The target was 2-C-methyl-D-erythritol 2,4-cyclodiphosphate synthase from Carboxydothermus hydrogenoformans.

Target sequence: MMIRIGFGYDVHPLVEGRKLIIGGVEIPFTKGLLGHSDADVLYHAIADAFLGSLALGDIGQLFPDNDERYRGIDSGLLLQEVYRRVRERGYCLNNLDAVIVAQKPKLLPFIQKMRENLAVLLNTAIENISVKATTTEGLGFAGREEGIAAYAVITVKEVLENG

Starting minibinder sequence: NNGSGGGSPADNKRKERLLAQIGRAIIEIAVSLATLDLIYTELAKTSDKKYRARLKEMAAKTSAKLAASIAELKEKIAQYNQ

Predicted starting complex, target first:
């Protein structure tokens, strides 16, 4: 059975006048993430990890910022398309582990819903999805609330027929 | 055991679990390295003795976590290859 690993990282500036959407959850806050899409930093890192696991490039190559088709798009649709390509190549998710790096807001109350959203989107048991949050203890752009970053590791396994 | 030749169902489950553990160790390593970079960047900017002491304490904790994660990664890779 072929098993592959992928790694993804993404960061978006934190600005006023934007909704804060992470893991498909709108989070109450005074700022949100800036980007061409809805700027869901967790979904983007996960998408990059999936693409990396099969050497398919990165999300920017598949969904360029200069393409008006993706302006304001729900990043869940982008991740769904990436996972379709993974499935098309005969692989499915084994497990997902992710870390969100944010000083504020506190993300713990929303982690379970993010995991639920991912489990539905990726058609997998919630036990295969781990999402964690951490601060930088006030250091750097994340500690100054200038941006939020996400890291993701994906393992995928070859789909066995009828199994 | 040469009799199985490939992956038995039990061996496949073991490898799936080990790969998940390898993935977790990799992300902890990446986060620890990024944290150390932030800490050492701040250390280069400040001469405040209290702040430097706090940064050094954070660096020591992060380095210990990094070392533990690297050890876990090596152990799981070795188990995966058995």
């Amino acid at each position: 059975m072929m098993i592959r690993i992928g790694f993804g990282y993404d960061v978006h500036p934190l600005v006023e006048g934007r909704k804060l959407i992470i893991g498909g959850v709108e989070i109450p806050f005074t700022k949100g993430l800036l980007g061409h899409s809805d700027a869901d930093v967790l979904y983007h890192a996960i998408a990059d990890a999936f693409l990396g696991s099969l050497a398919l490039g990165d999300i920017g190559q598949l969904f360029p910022d200069n393409d008006e088709r993706y302006r304001g798009i729900d990043s869940g649709l982008l991740l769904q398309e990436v996972y379709r390509r993974v499935r098309e190549r005969g692989y499915c998710l084994n497990n997902l582990d992710a870390v969100i790096v944010a000083q504020k807001p506190k993300l713990l109350p929303f982690i379970q819903k993010m995991r639920e959203n991912l489990a539905v989107l990726l058609n997998t048991a919630i036990e295969n999805i781990s999402v964690k949050a951490t601060t930088t203890e006030g250091l750097g752009f994340a500690g100054r609330e200038e941006g939020i970053a996400a890291y993701a590791v994906i393992t995928v396994k070859e789909v066995l027929e009828n199994g | 055991n040469n009799g199985s030749g490939g992956g038995s169902p039990a061996d496949n489950k073991r490898k799936e679990r080990l790969l998940a553990q390898i993935g977790r160790a990799i992300i902890e390593i990446a986060v620890s390295l990024a944290t150390l970079d932030l800490i050492y960047t701040e250390l280069a900017k400040t001469s405040d003795k209290k702040y430097r002491a706090r940064l050094k304490e954070m660096a020591a904790k992060t380095s210990a976590k990094l070392a533990a994660s690297i050890a876990e990664l090596k152990e799981k890779i070795a188990q995966y290859n058995q």

All structures and binding effects described here were predicted by computation, and none was measured.

The first variant carried L19N and M58Y. In the starting design, which served as the baseline, L19 on the binder's first helix lay against target I3 and T155, and M58 on its second helix met target E137 and L139. The pair was predicted to diminish binding. No reliable complex emerged, so the cause was uncertain: asparagine may have been too polar for a leucine's place, or tyrosine too rigid for a methionine's.

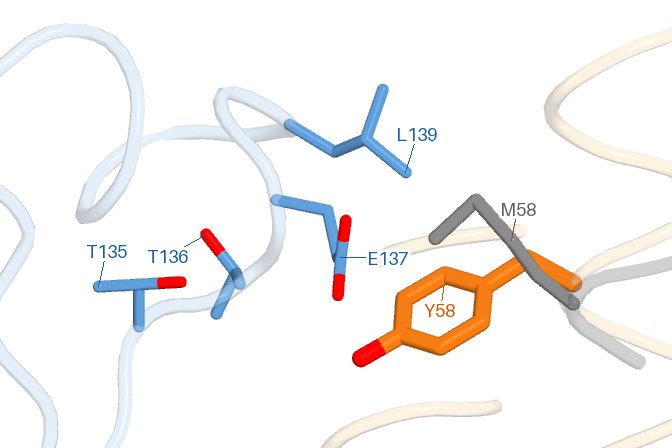
Binder M58Y near target T135, T136, E137 and L139, with the old side chain in gray, the new one in orange and target residues in blue. Throughout, dashed lines are the polar contacts of just the one model drawn; the text goes by what most predictions agree on, which may be fewer bonds.

V31M and M58A changed a first-helix valine that touched target V99 and Y151, along with the same methionine beside target E137 and L139. This variant ranked worse than the baseline, and its position on the target was unresolved. Alanine probably could not reach the target loop, while the longer side chain at 31 may have fitted poorly.

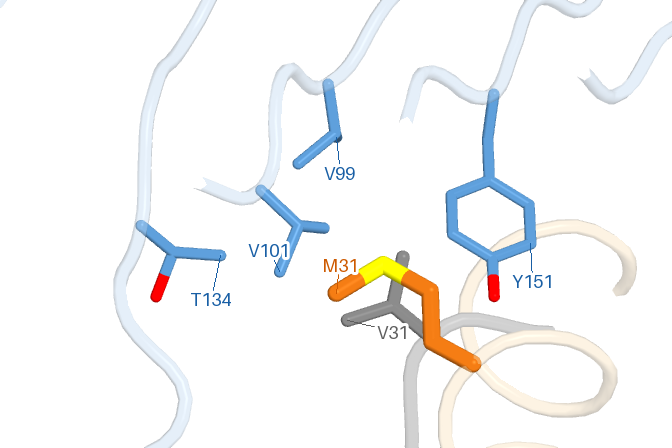
Binder V31M beside target V99, V101, T134 and Y151.

I27L and V31L altered neighbouring turns of the first helix. Binder I27 had rested on target strand residues D97, A98, V99, Y151, A152 and V153, and V31 on target V99 and Y151. The variant was predicted to bind far more tightly and became the baseline. L27 kept all its predecessor's partners except A152, and L31 touched the same residues as valine had. These contacts did not explain the gain, although leucine, which branches farther from the backbone, generally suits a helix better.

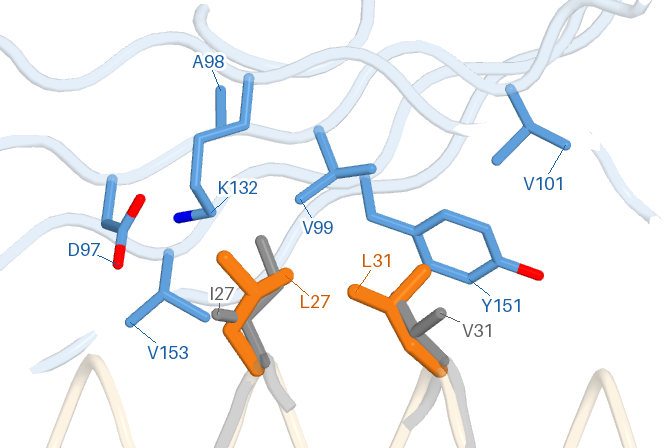
Binder I27L and V31L against target D97, A98, V99, Y151 and V153.

E16D and L27V each shortened a side chain. Binder E16 had touched target M1, hydrogen-bonded to the backbone of N94 and formed a salt bridge with K157, while L27 covered the target patch around V99. The mutations were predicted to diminish binding sharply, and no dependable pose was found. Aspartate may have fallen short of its polar partners, or valine may have left the patch underfilled.

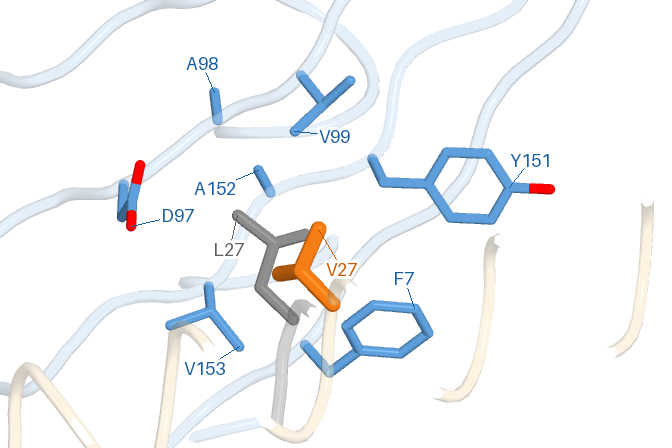
Binder L27V among target F7, D97, V99, Y151 and V153.

S4G removed a side chain from the binder's N-terminal loop, where serine made no lasting contact with the target. Predicted binding was essentially unchanged, and the baseline was retained. Glycine found no steady partner either, as expected of a position outside the interface.

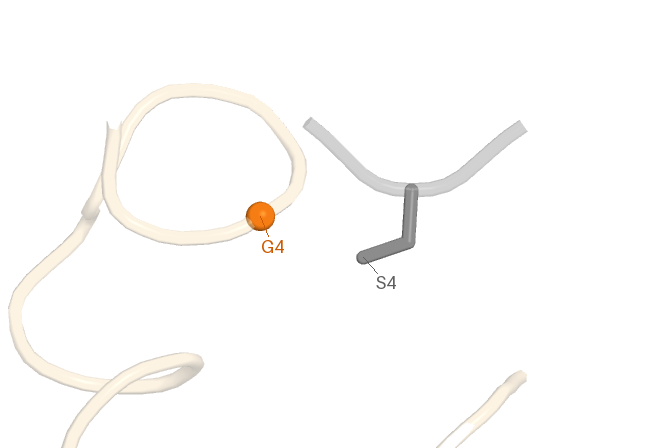
Binder S4G, with the old binder laid onto the new pose and no target residue near enough to draw.

R24E reversed the charge of a first-helix residue that only grazed target D97. The variant ranked about level with the baseline and was not carried forward. Glutamate lay against D97, bringing two negative charges together, so closer packing and repulsion may have roughly cancelled.

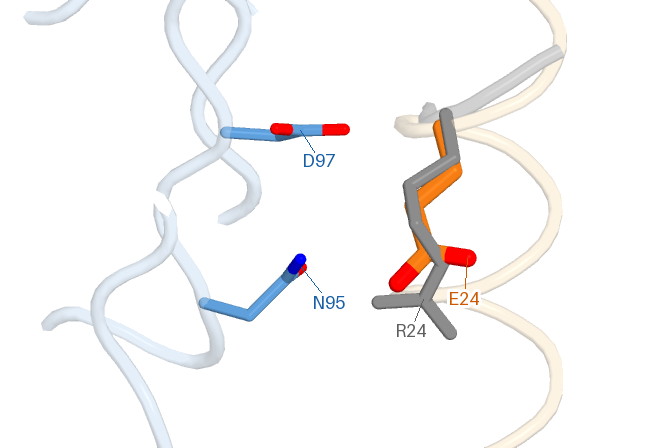
Binder R24E next to target N95 and D97.

L27Y, made alone, put an aromatic ring where leucine touched target D97, A98, V99, Y151 and V153. By the model, this variant was much less likely to bind, and it could not be placed with confidence. The likely reason was that tyrosine was too large for the space between the helix and the target's strands.

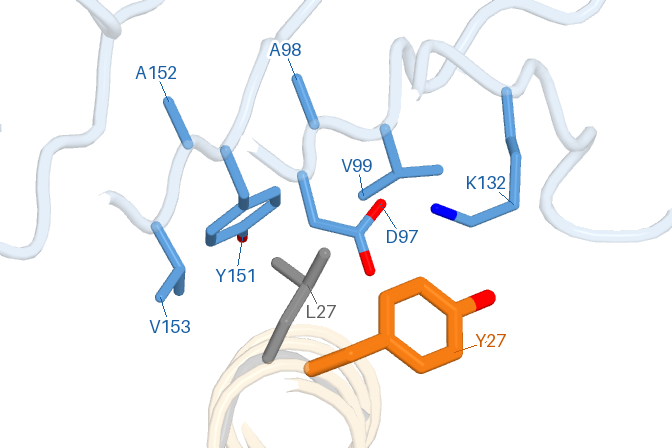
Binder L27Y with target D97, V99, K132, Y151 and V153.

L38F was combined with Y80I. On the first helix, L38 had leaned on target T136, and near the end of the second, Y80 had brushed target I3. The result was expected to be a much weaker binder. With no trustworthy pose, the two effects could not be separated, though crowding of the target loop by phenylalanine was plausible.

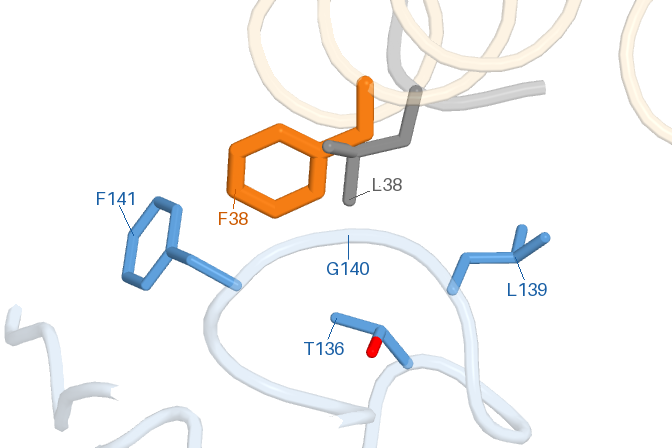
Binder L38F near target T136, L139, G140 and F141.

L19S and L27F replaced two leucines, the first lying against target I3 and T155 and the second against the target strands around V99 and Y151. The variant ranked far worse, and its binding mode remained undefined. Serine would have offered little nonpolar surface, and phenylalanine may have posed the same problem of size as tyrosine.

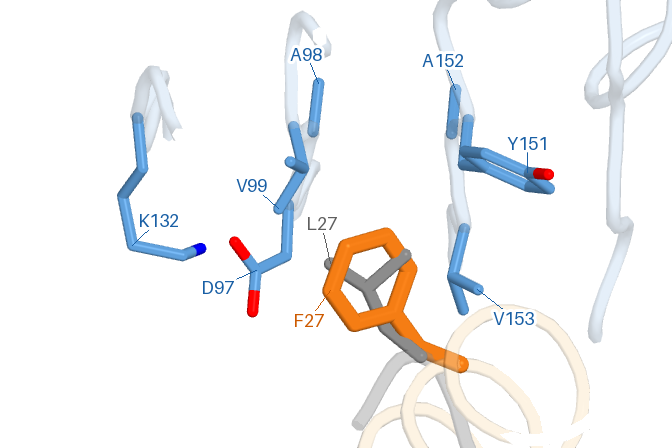
Binder L27F with target D97, V99, K132, Y151 and V153.

P9L and T35Y changed two first-helix residues, neither of which had a consistent partner on the target. Together they were predicted to boost binding, and both entered the baseline. Y35 reached target T136, lying against it and hydrogen-bonding to its backbone, whereas L9 still made no regular contact. The tyrosine offered the more visible explanation, but removing proline might also have affected the start of the helix, and neither mutation was tested alone.

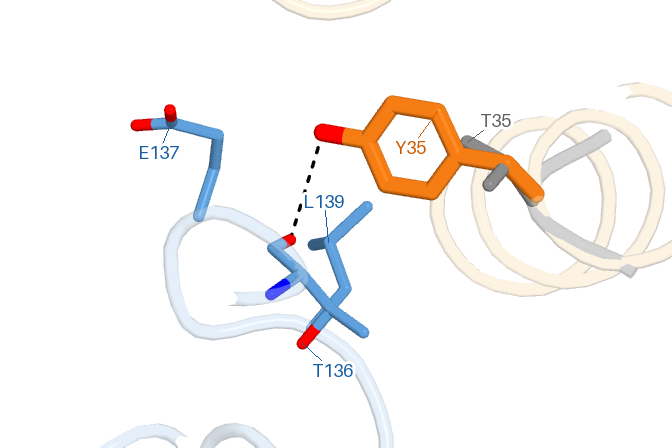
Binder T35Y beside target T136, E137 and L139.

L31V restored the original valine where leucine had been touching target V99 and Y151. The variant was predicted to bind more tightly and became the baseline. Valine kept both partners, suggesting that a compact side chain fitted the site more comfortably. It also implied that I27L had driven the large gain of the earlier pair, although the surrounding sequence had since changed.

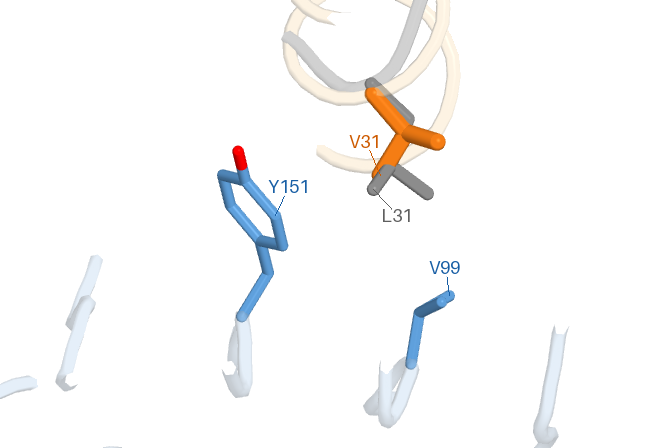
Binder L31V against target V99 and Y151.

L19M exchanged a branched side chain for an unbranched one at a position that, in this baseline, contacted target I3, I5, N94 and T155. The variant was expected to be a stronger binder, and the mutation was kept. M19 touched only I3 and T155, and binder K13 now sat near the similarly charged target K157. Neither change accounted for the improvement, though flexible methionine may have settled on the surface with less strain.

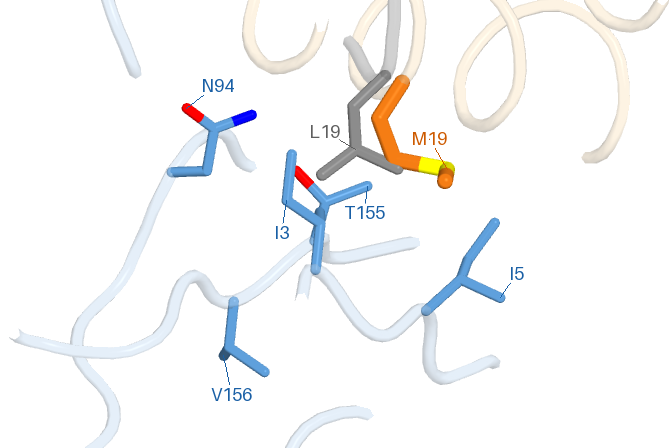
Binder L19M among target I3, I5, N94, T155 and V156.

A20I and A34W enlarged two alanines of the first helix. A20 had sat against target N95, and A34 had just reached target Y151. The combination ranked worse than the baseline. I20 still met N95, and W34 spread across target V101, T136, F141 and Y151. Binder Y35 also regained its hydrogen bond to the target T136 backbone, which had lapsed in the baseline, and binder K13 no longer approached target K157. These apparently favorable contacts left the loss unexplained; one of the larger side chains may have strained the fit.

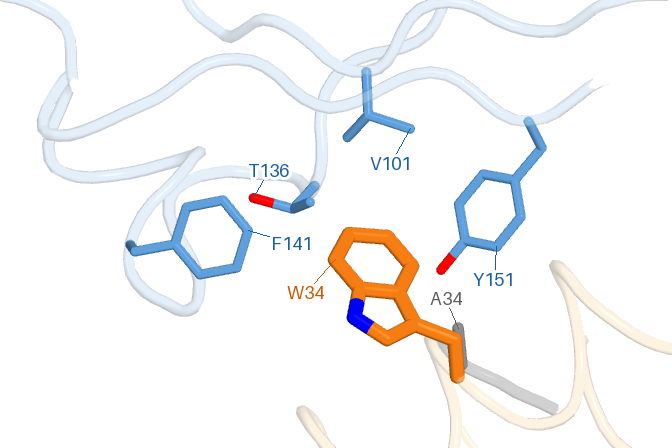
Binder A34W with target V101, T136, F141 and Y151.

A20G and L27P replaced the alanine beside target N95 and the leucine over target V99 and its neighbours. The model made this variant far less likely to bind and gave it no credible pose. Glycine loosens a helix, and proline breaks its backbone hydrogen bonding, so damage to the main binding helix probably compounded the loss of leucine.

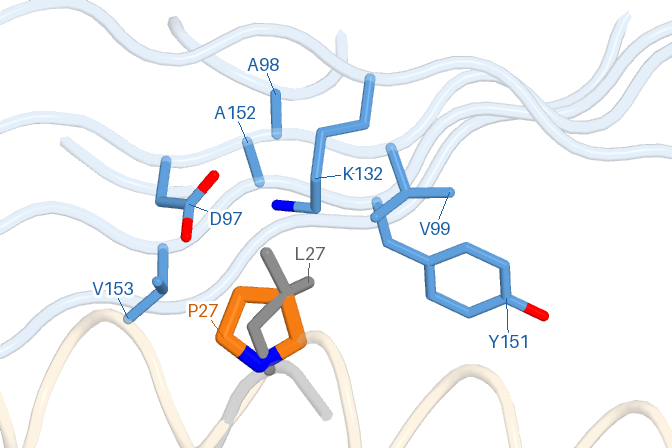
Binder L27P near target D97, A98, V99, Y151 and V153.

N12F and R24L made two polar positions of the first helix hydrophobic. N12 had touched target M1, and R24 by now rested against target D97. Binding was predicted to be much weaker, and the complex could not be modelled reliably. Since glutamate had been tolerated at 24, loss of positive charge alone seemed an unlikely cause. That position may have needed a polar residue, or phenylalanine may have been unsuitable at 12.

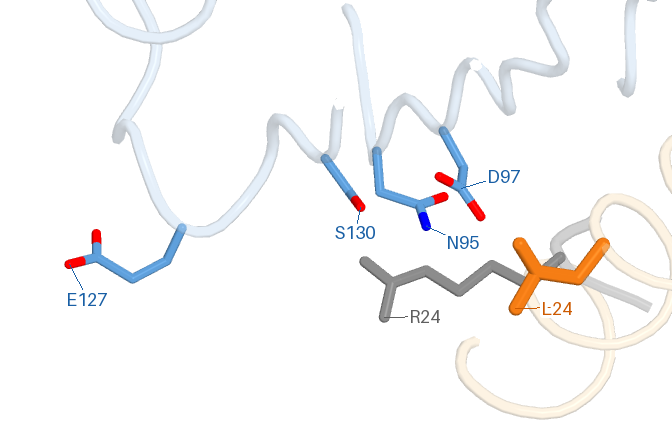
Binder R24L with target N95, D97, E127 and S130.

K15F and V31F placed aromatic rings on the first helix, where K15 had skimmed target I3 and V31 had contacted target V99 and Y151. The variant was predicted to bind more weakly. F15 remained marginal to the interface, while F31 kept Y151 but traded V99 for target V101 and T134. Binder K13 also lost its proximity to target K157. The result was consistent with a preference for a small residue at 31, although F15 may have contributed.

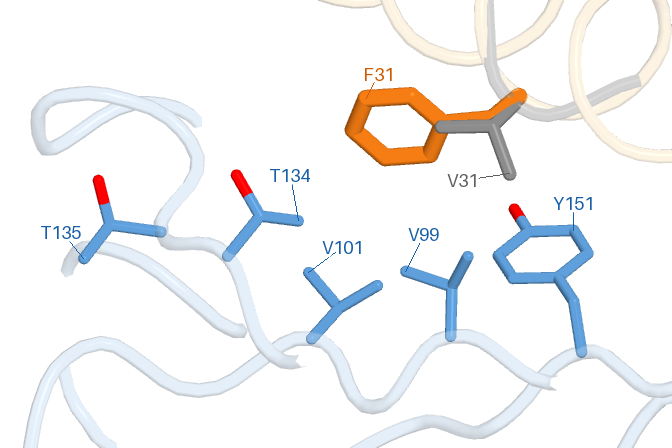
Binder V31F beside target V99, V101, T134, T135 and Y151.

The best design overall was the baseline established by L19M. It differed from the start by P9L, L19M, I27L and T35Y, ranked far better than the start, and had a confidently predicted interface.

Final sequence: NNGSGGGSLADNKRKERLMAQIGRAILEIAVSLAYLDLIYTELAKTSDKKYRARLKEMAAKTSAKLAASIAELKEKIAQYNQ

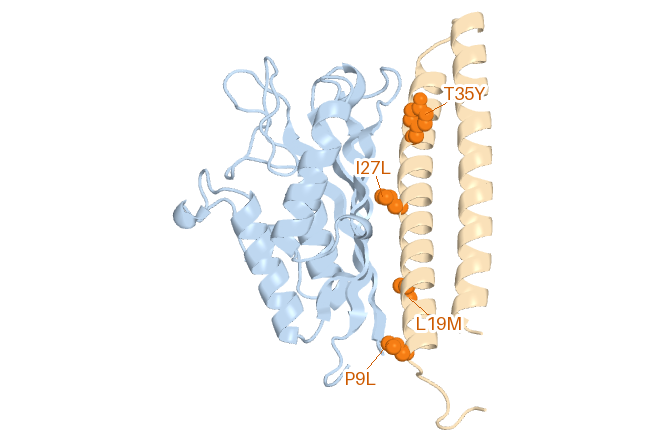
The whole final complex, with the target in pale blue, the binder in pale orange and the side chains that differ from the start as orange spheres.

Against this target, the predictions favored an unbroken helix laying moderately sized nonpolar side chains across the strands. At its centre, binder position 27 was best served by leucine, facing target D97, A98, V99, Y151 and V153, and position 31 by valine, facing target V99 and Y151. Toward one end, methionine was preferred at binder position 19, against target I3 and T155. The best design also kept a small A20, polar N12 and R24, and an E16 long enough to reach target N94 and K157, though the evidence for these came mainly from paired mutations. Toward the other end, binder Y35, L38, E42 and M58 met the target loop at T136, E137 and L139, the tyrosine having arrived together with L9.

The clearest thing to avoid was tyrosine at 27, and variants with phenylalanine, valine or proline there also ranked far worse. Leucine at 31 was disfavored relative to valine. Less certainly, because each came with a second mutation, the predictions argued against small polar residues at 19, larger residues at 20, 31, 34 and 38, and replacement of M58. Overall, they favored a close fit of shape over added bulk or additional contacts.